# Editing a minibinder against an EpsI domain-containing protein

The target is the methanolan biosynthesis EpsI domain-containing protein from Chlorobiaceae, possibly represented here by a single domain.

Target sequence: MNDRHNNTMLWALLAMAVLFGTAAEWHTPGVSTDRLAALRKNGSLFASRPLPFSPEETAFYGTVRVLKRFYQCWNGAFILIAIDGSANRHAVHDPLYCIKGAGWEITESRRLVVDGGTATLLSLTRKGQQREAVFWFSDGSSRHSSVLRYWLQTTLRRLTFGASGKEPVLLILQSIEHDRPDWQSLLERCLFLFEV

Starting binder sequence: MEAVKRTMEKIERLFEEFEAAIGVNPTLPPALKAELIANFQVLSRKINDFFDRLDAEGDDPTDENEEALREILDELQGMVPVFQAN

This is the structural model for those sequences.
Amino acid sequence: MNDRHNNTMLWALLAMAVLFGTAAEWHTPGVSTDRLAALRKNGSLFASRPLPFSPEETAFYGTVRVLKRFYQCWNGAFILIAIDGSANRHAVHDPLYCIKGAGWEITESRRLVVDGGTATLLSLTRKGQQREAVFWFSDGSSRHSSVLRYWLQTTLRRLTFGASGKEPVLLILQSIEHDRPDWQSLLERCLFLFEV
Amino acid sequence: MEAVKRTMEKIERLFEEFEAAIGVNPTLPPALKAELIANFQVLSRKINDFFDRLDAEGDDPTDENEEALREILDELQGMVPVFQAN
Repeated sequence: MNDRHNNTMLWALLAMAVLFGTAAEWHTPGVSTDRLAALRKNGSLFASRPLPFSPEETAFYGTVRVLKRFYQCWNGAFILIAIDGSANRHAVHDPLYCIKGAGWEITESRRLVVDGGTATLLSLTRKGQQREAVFWFSDGSSRHSSVLRYWLQTTLRRLTFGASGKEPVLLILQSIEHDRPDWQSLLERCLFLFEV
Repeated sequence: MEAVKRTMEKIERLFEEFEAAIGVNPTLPPALKAELIANFQVLSRKINDFFDRLDAEGDDPTDENEEALREILDELQGMVPVFQAN
């Protein structure tokens, strides 16, 4: 064996790190706090119940941790889907892709200010049905609706071994039937959503 | 706009390369691990600031935003020699 290194301590450290790192890092994904556990299911001004996943949704989400619940707040109701991609971030797709895959056509898209950032509000149609959806990614303190930013957040979290922040999660709210909620008012009152 | 998009694509590729390199090495010397954390935390804050500015400004990137992104790319590229040992 020869010294092919340019004889620096740095090269030796990297080689040792590569040699010893393979098995343990592959089997110790970055420490995952169950981010969805922070989502409250009931409170003095709201209640919720679980909703079943369709076979298509079950196949789509696979091993990704996901929650689907109906929420009734005093000023409105909605379906919440919350997705934590810590086990497989590639299973967290652009919400637009998921919505279009379910057969919805997007007729309008606009920004909505929320606590700690912005969300995207969508108007949807499917065979005479109308629905609205609001989505954002949250790291617990800031919110945005950019899939690119989400991917960078998860990558940087891994590169910093969790020091850059909490695992970002995707929240999707859907209106009930043909309801058109006042989303701004609803989100200002449903502050429990921003504990995630 | 096209310059910002191209720069961001280069940043994405470099991050993927660094993640792959670190992913095969779960046990790092503490000093190296601390250095990587410090460097990538700085970059994380700069990237967050970049996106926050885009959200606040709306549509078009400014010259300031393009320069901020180029600085991030330069810092990432400066880290490449650390990972070229293999």

All structures and changes in binding described here come from computer prediction, with no laboratory measurement.

## Trial 1: G23K

Replacing Gly23 in the binder's first helix with lysine leaves predicted binding about the same. Neither residue keeps up a contact with the target, so the new charge has no evident partner. The binder repositions and its Asn48 gains a hydrogen bond to target Arg149, without a net benefit. The starting design remains the parent sequence.

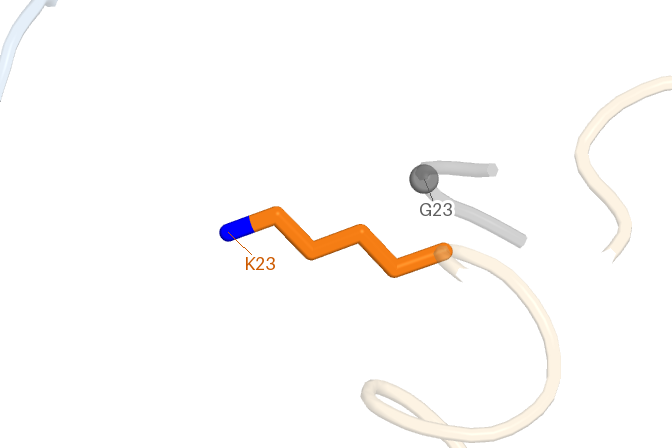
G23K has no target residue near enough to draw; in all close-ups, the old side chain is gray, the new one orange and target residues blue. Only one of the repeated predictions is pictured each time, with dashes for its possible hydrogen bonds; only those that persist from model to model count as bonds in the text.

## Trial 2: P29D

Aspartate in place of the binder's loop residue Pro29 is predicted to be harmless, but is not adopted. The position lies off the interface before and after, although the binder settles differently. Its Asn48 and Asp55 gain hydrogen bonds to target Arg149 and Thr118, respectively. Meanwhile, binder Gln41 stops packing against target Ala163, and Asp55 loses its salt bridge to Arg149. These gains and losses may roughly cancel.

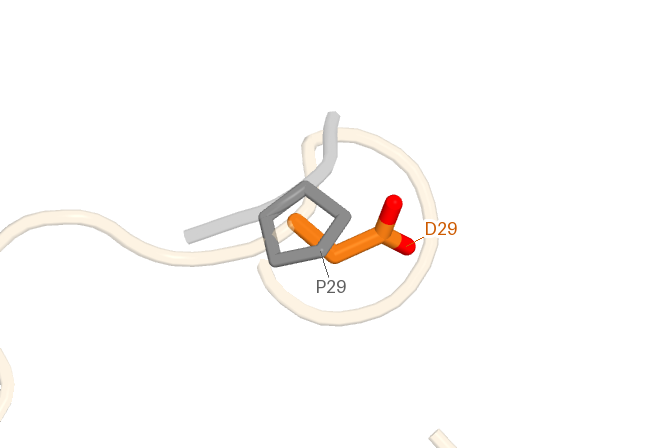
P29D is shown with the old binder overlaid on the new pose and no target residue within drawing range.

## Trial 3: N48M

Changing Asn48 in the binder's second helix to methionine is predicted to impair binding. The asparagine only grazes target Arg149, whereas methionine lies against both Arg149 and Gln153, and the binder moves. A longer, nonpolar side chain may suit these polar neighbors poorly, or crowd them. Added contact is not necessarily favorable contact, and Asn48 stays.

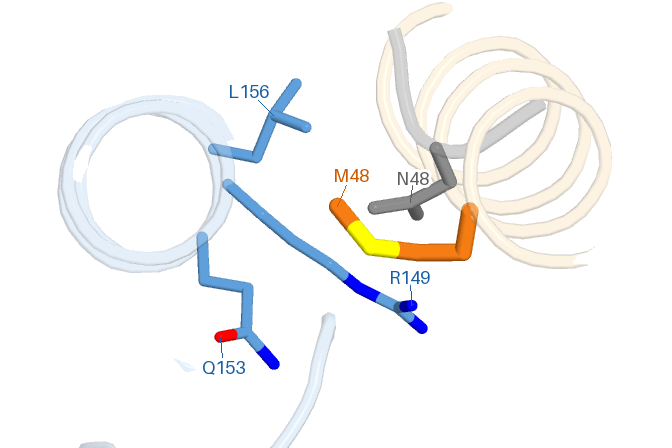
N48M is shown with target Arg149, Gln153 and Leu156.

## Trial 4: Q41L

With leucine replacing Gln41 in the binder's second helix, predicted binding is stronger. Glutamine rests against target Thr160 and Ala163 and hydrogen-bonds to the Ala163 backbone. Leucine gives up that bond, but keeps both neighbors and also reaches Ser164 as the binder adjusts its position.

The methyl groups of threonine and alanine offer a nonpolar surface that plausibly suits leucine. The lost hydrogen bond may have been worth little, since burying glutamine's amide also costs it bonds to water. Q41L becomes part of the parent sequence.

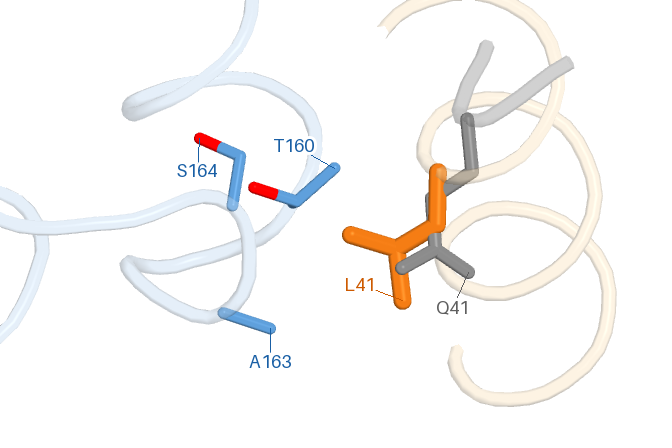
Q41L is shown with target Thr160, Ala163 and Ser164.

## Trial 5: F15K

Lysine at the binder's Phe15, in the first helix, is predicted to be harmful. The phenylalanine ring sits against Leu152, Thr155, Leu156 and Leu159, a largely hydrophobic face of a target helix. Lysine leaves that face and ends up against target Arg89, bringing positive charges together.

In the rearranged complex, binder Glu19 loses its salt bridge to Arg89, and binder Glu12 parts from target Leu148. New contacts from the binder's Thr7, Met8 and Ile11 to target Leu148, Val147 and Leu152, respectively, do not compensate. Lost hydrophobic burial and charge repulsion probably both contribute, and Phe15 is retained.

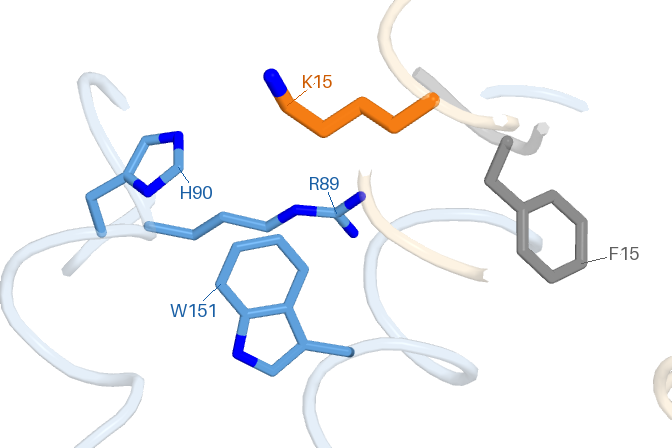
F15K is shown with target Arg89, His90 and Trp151, with the old binder overlaid on the new pose.

## Trial 6: G78M

The G78M edit, in the binder's third helix, ranks level with the parent sequence. Methionine generally favors a helix more than glycine does, but neither engages the target here. Binder Phe15 picks up a contact with target Trp151 to no clear effect, and the edit is set aside.

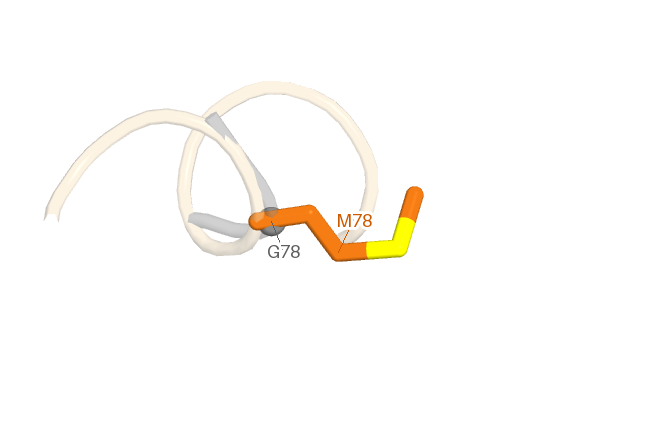
G78M is shown with the old binder superimposed on the new pose and no target residue close enough to include.

## Trial 7: E19K

Reversing the charge of Glu19 in the binder's first helix makes predicted binding much weaker. Glutamate forms a salt bridge with target Arg89 and leans against Thr155. Lysine cannot pair with arginine and holds no lasting contact with the target.

The disruption spreads as the binder moves. Its Phe15 leaves target Leu152 and Leu156 for Arg158, its Ile47 takes over those leucines, and its Glu12 loses target Leu148. This suggests that the salt bridge helps align the hydrophobic surfaces as well as supplying attraction. The parent sequence keeps Glu19.

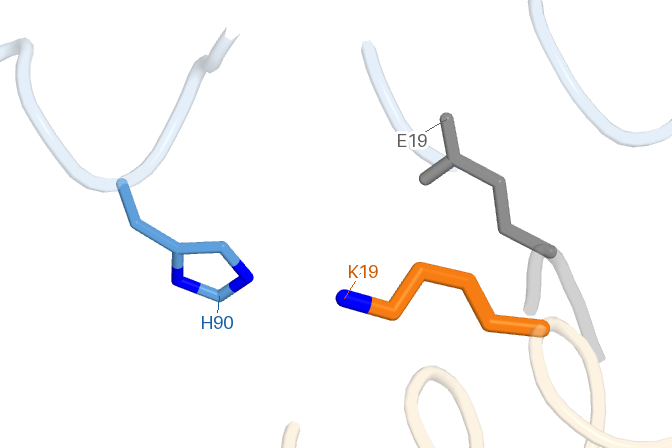
E19K is shown with target His90, with the old binder overlaid on the new pose.

## Trial 8: Q84L

Substituting leucine for Gln84, in the loop at the binder's C-terminus, is predicted to improve binding. Neither side chain makes a persistent contact with the target, so the contacts do not explain the gain. The binder does sit differently, which leaves room for an indirect effect. Q84L joins Q41L in the parent sequence.

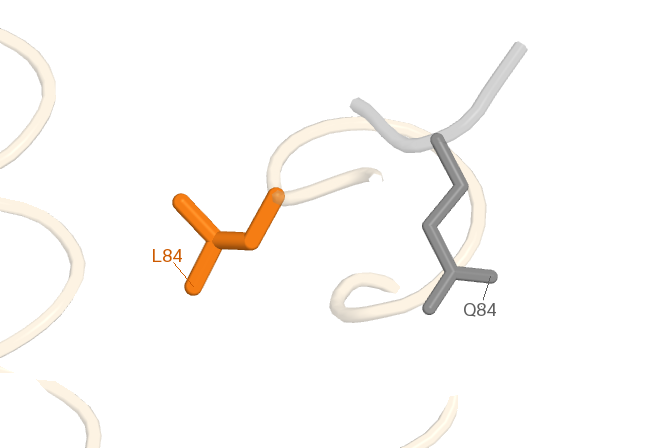
Q84L is shown with the old binder overlaid on the new pose and no target residue near enough to draw.

## Trial 9: V82N

Predicted binding is essentially unchanged when asparagine replaces Val82 in the binder's third helix. The binder repositions, but neither the nonpolar valine nor the polar asparagine engages the target, which may be why the swap matters so little. Val82 stays.

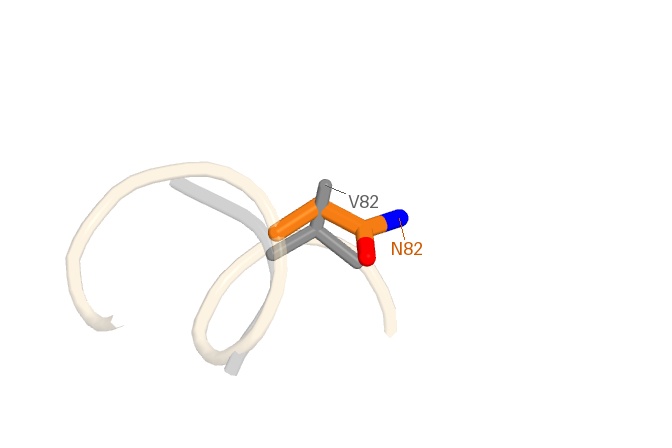
V82N is shown with the old binder superimposed on the new pose and no target residue in range.

## Trial 10: A38P

A design with proline in place of Ala38, in the binder's second helix, ranks lower. Neither residue binds the target directly, but proline lacks the backbone amide hydrogen that a helix needs and tends to introduce a kink. The binder's placement changes, possibly because of distortion near its interface residues Ile37, Phe40 and Leu41. The edit is dropped.

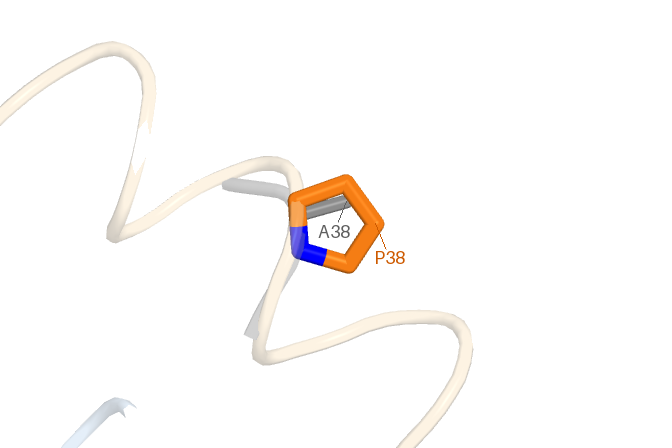
A38P is shown with the old binder overlaid on the new pose and no target residue close enough to appear.

## Trial 11: F18L

Exchanging Phe18 in the binder's first helix for leucine is predicted to impair binding severely. Both side chains touch target Leu159, so the edit looks conservative locally. Yet the binder reorients: its Phe15 loses target Leu152 and Leu156, and its Glu12 loses Leu148, while its Met8 gains Trp151 and Leu152.

The larger, flat ring may brace the binder's helices so that neighboring side chains meet the target well. Hydrophobicity alone appears insufficient here, and Phe18 is kept.

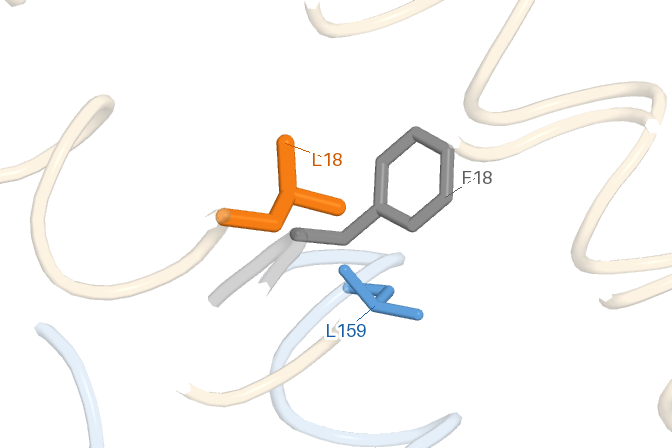
F18L is shown with target Leu159, with the old binder overlaid on the new pose.

## Trial 12: P61I

Isoleucine at the binder's Pro61, in the loop between its second and third helices, is predicted to be neutral. The binder's position changes, but the added hydrophobic side chain finds no partner on the target, and proline had none either. The parent sequence is unchanged.

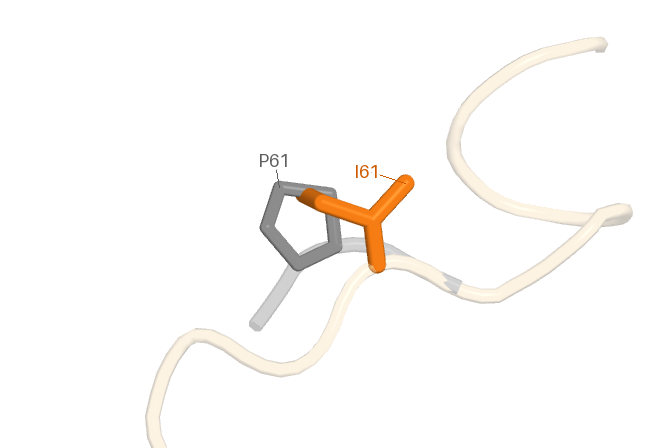
P61I is shown with the old binder superimposed on the new pose and no target residue near enough to include.

## Trial 13: Q77E

Converting Gln77 in the binder's third helix to glutamate makes no appreciable difference to predicted binding. The edit adds a negative charge with little change in shape, but neither residue forms a stable interaction with the target. It is not carried forward.

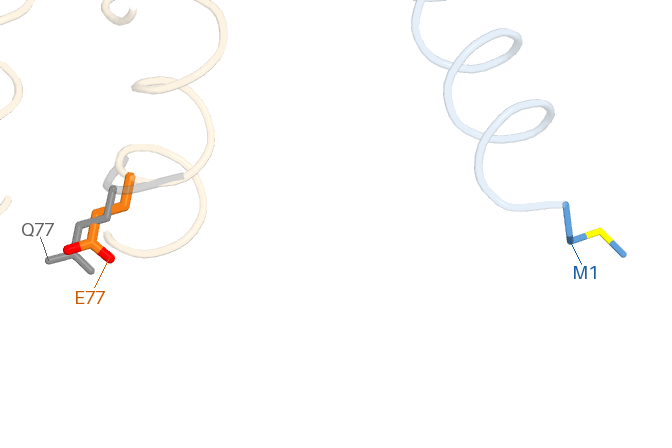
Q77E is shown with target Met1.

## Trial 14: V82H

Histidine at the binder's Val82 ranks alongside the parent sequence. Like valine and asparagine, it establishes no consistent target contact from this site in the third helix. The position appears tolerant of varied size and polarity, and valine remains.

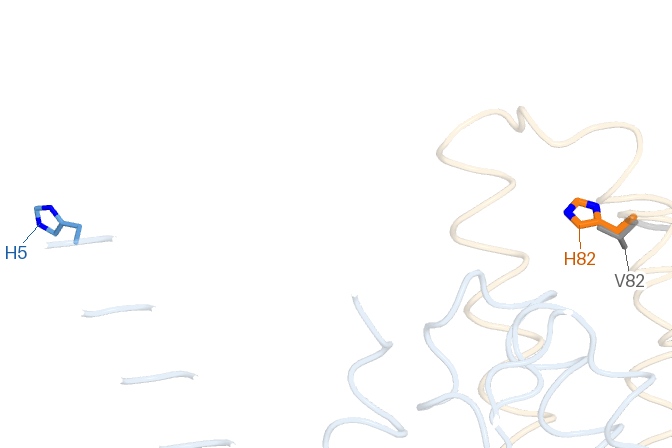
V82H is shown with target His5.

## Trial 15: L54D

Replacing Leu54 in the binder's second helix with aspartate is predicted to be harmless. Neither residue holds a contact with the target, although the binder moves and its Glu19 comes to rest against target Thr155. The edit is not adopted, and an unchanged binding prediction does not establish that the binder's own fold is equally stable.

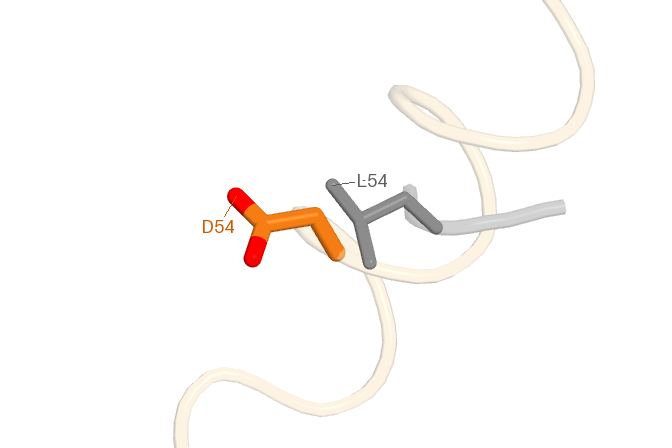
L54D is shown with no target residue within drawing range.

## Trial 16: D52S

Predicted binding is weaker with serine in place of Asp52 in the binder's second helix. Aspartate forms a salt bridge with target Arg149, which the shorter, uncharged serine only brushes. With no other evident change at the interface, the lost charge pair is the likely cause. Asp52 stays.

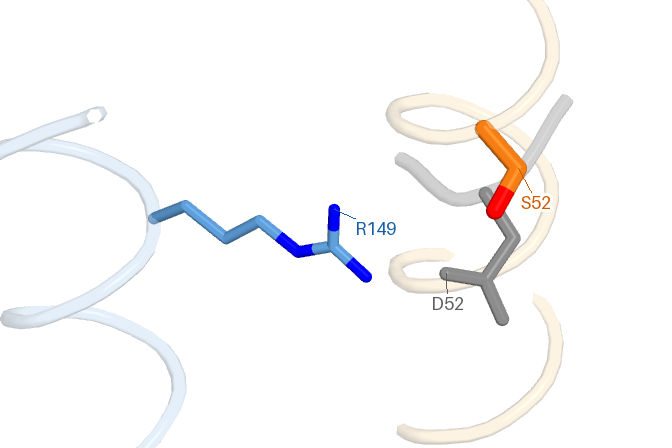
D52S is shown with target Arg149.

## Trial 17: S44R

Arginine at Ser44, in the binder's second helix, is predicted to be harmful. Serine fits against target Leu156. Arginine keeps that contact and extends to target Ser164, hydrogen-bonding to its backbone, but the binder is displaced and its Leu41 loses target Ala163. A bulky, charged group beside the hydrophobic patch may cost more than the new bond returns. Ser44 is retained.

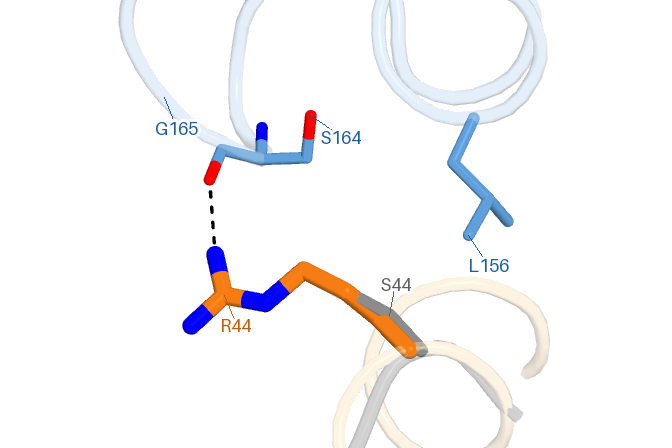
S44R is shown with target Leu156, Ser164 and Gly165, with the old binder overlaid on the new pose.

## The final design

The best design carries Q41L and Q84L. It ranks far higher than the starting binder, and its interface is predicted with confidence.

Final binder sequence: MEAVKRTMEKIERLFEEFEAAIGVNPTLPPALKAELIANFLVLSRKINDFFDRLDAEGDDPTDENEEALREILDELQGMVPVFLAN

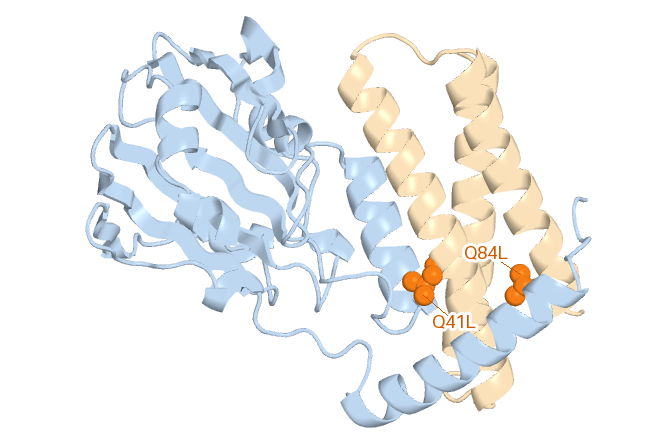
The final complex shows the target in pale blue, the binder in pale orange and the side chains that differ from the start as orange spheres.

## What this target wants from a binder

The predictions favor hydrophobic cover along target Leu148, Leu152, Leu156 and Leu159, continuing to Phe161. On the binder, this calls for aromatic rings at Phe15 and Phe18. Binder Met8, Ile22, Ile37, Phe40 and Phe51 add nonpolar contacts, although they were not edited. Leucine is preferred to glutamine at binder position 41, facing target Thr160, Ala163 and Ser164. It is also preferred at position 84, for reasons that remain unclear.

Around this patch, the predictions favor acidic partners for the target's arginines. In the final model, binder Glu19 pairs with Arg89 and Arg158, and binder Asp52 and Asp55 pair with Arg149. The edits support keeping the charges at positions 19 and 52.

The predictions disfavor positive charge near target Arg89, leucine in place of binder Phe18, proline within the binder's second helix, and longer replacements for its compact, polar Ser44 and Asn48. Most edits away from the interface change little, and extra contacts appear useful only when the surrounding fit is preserved.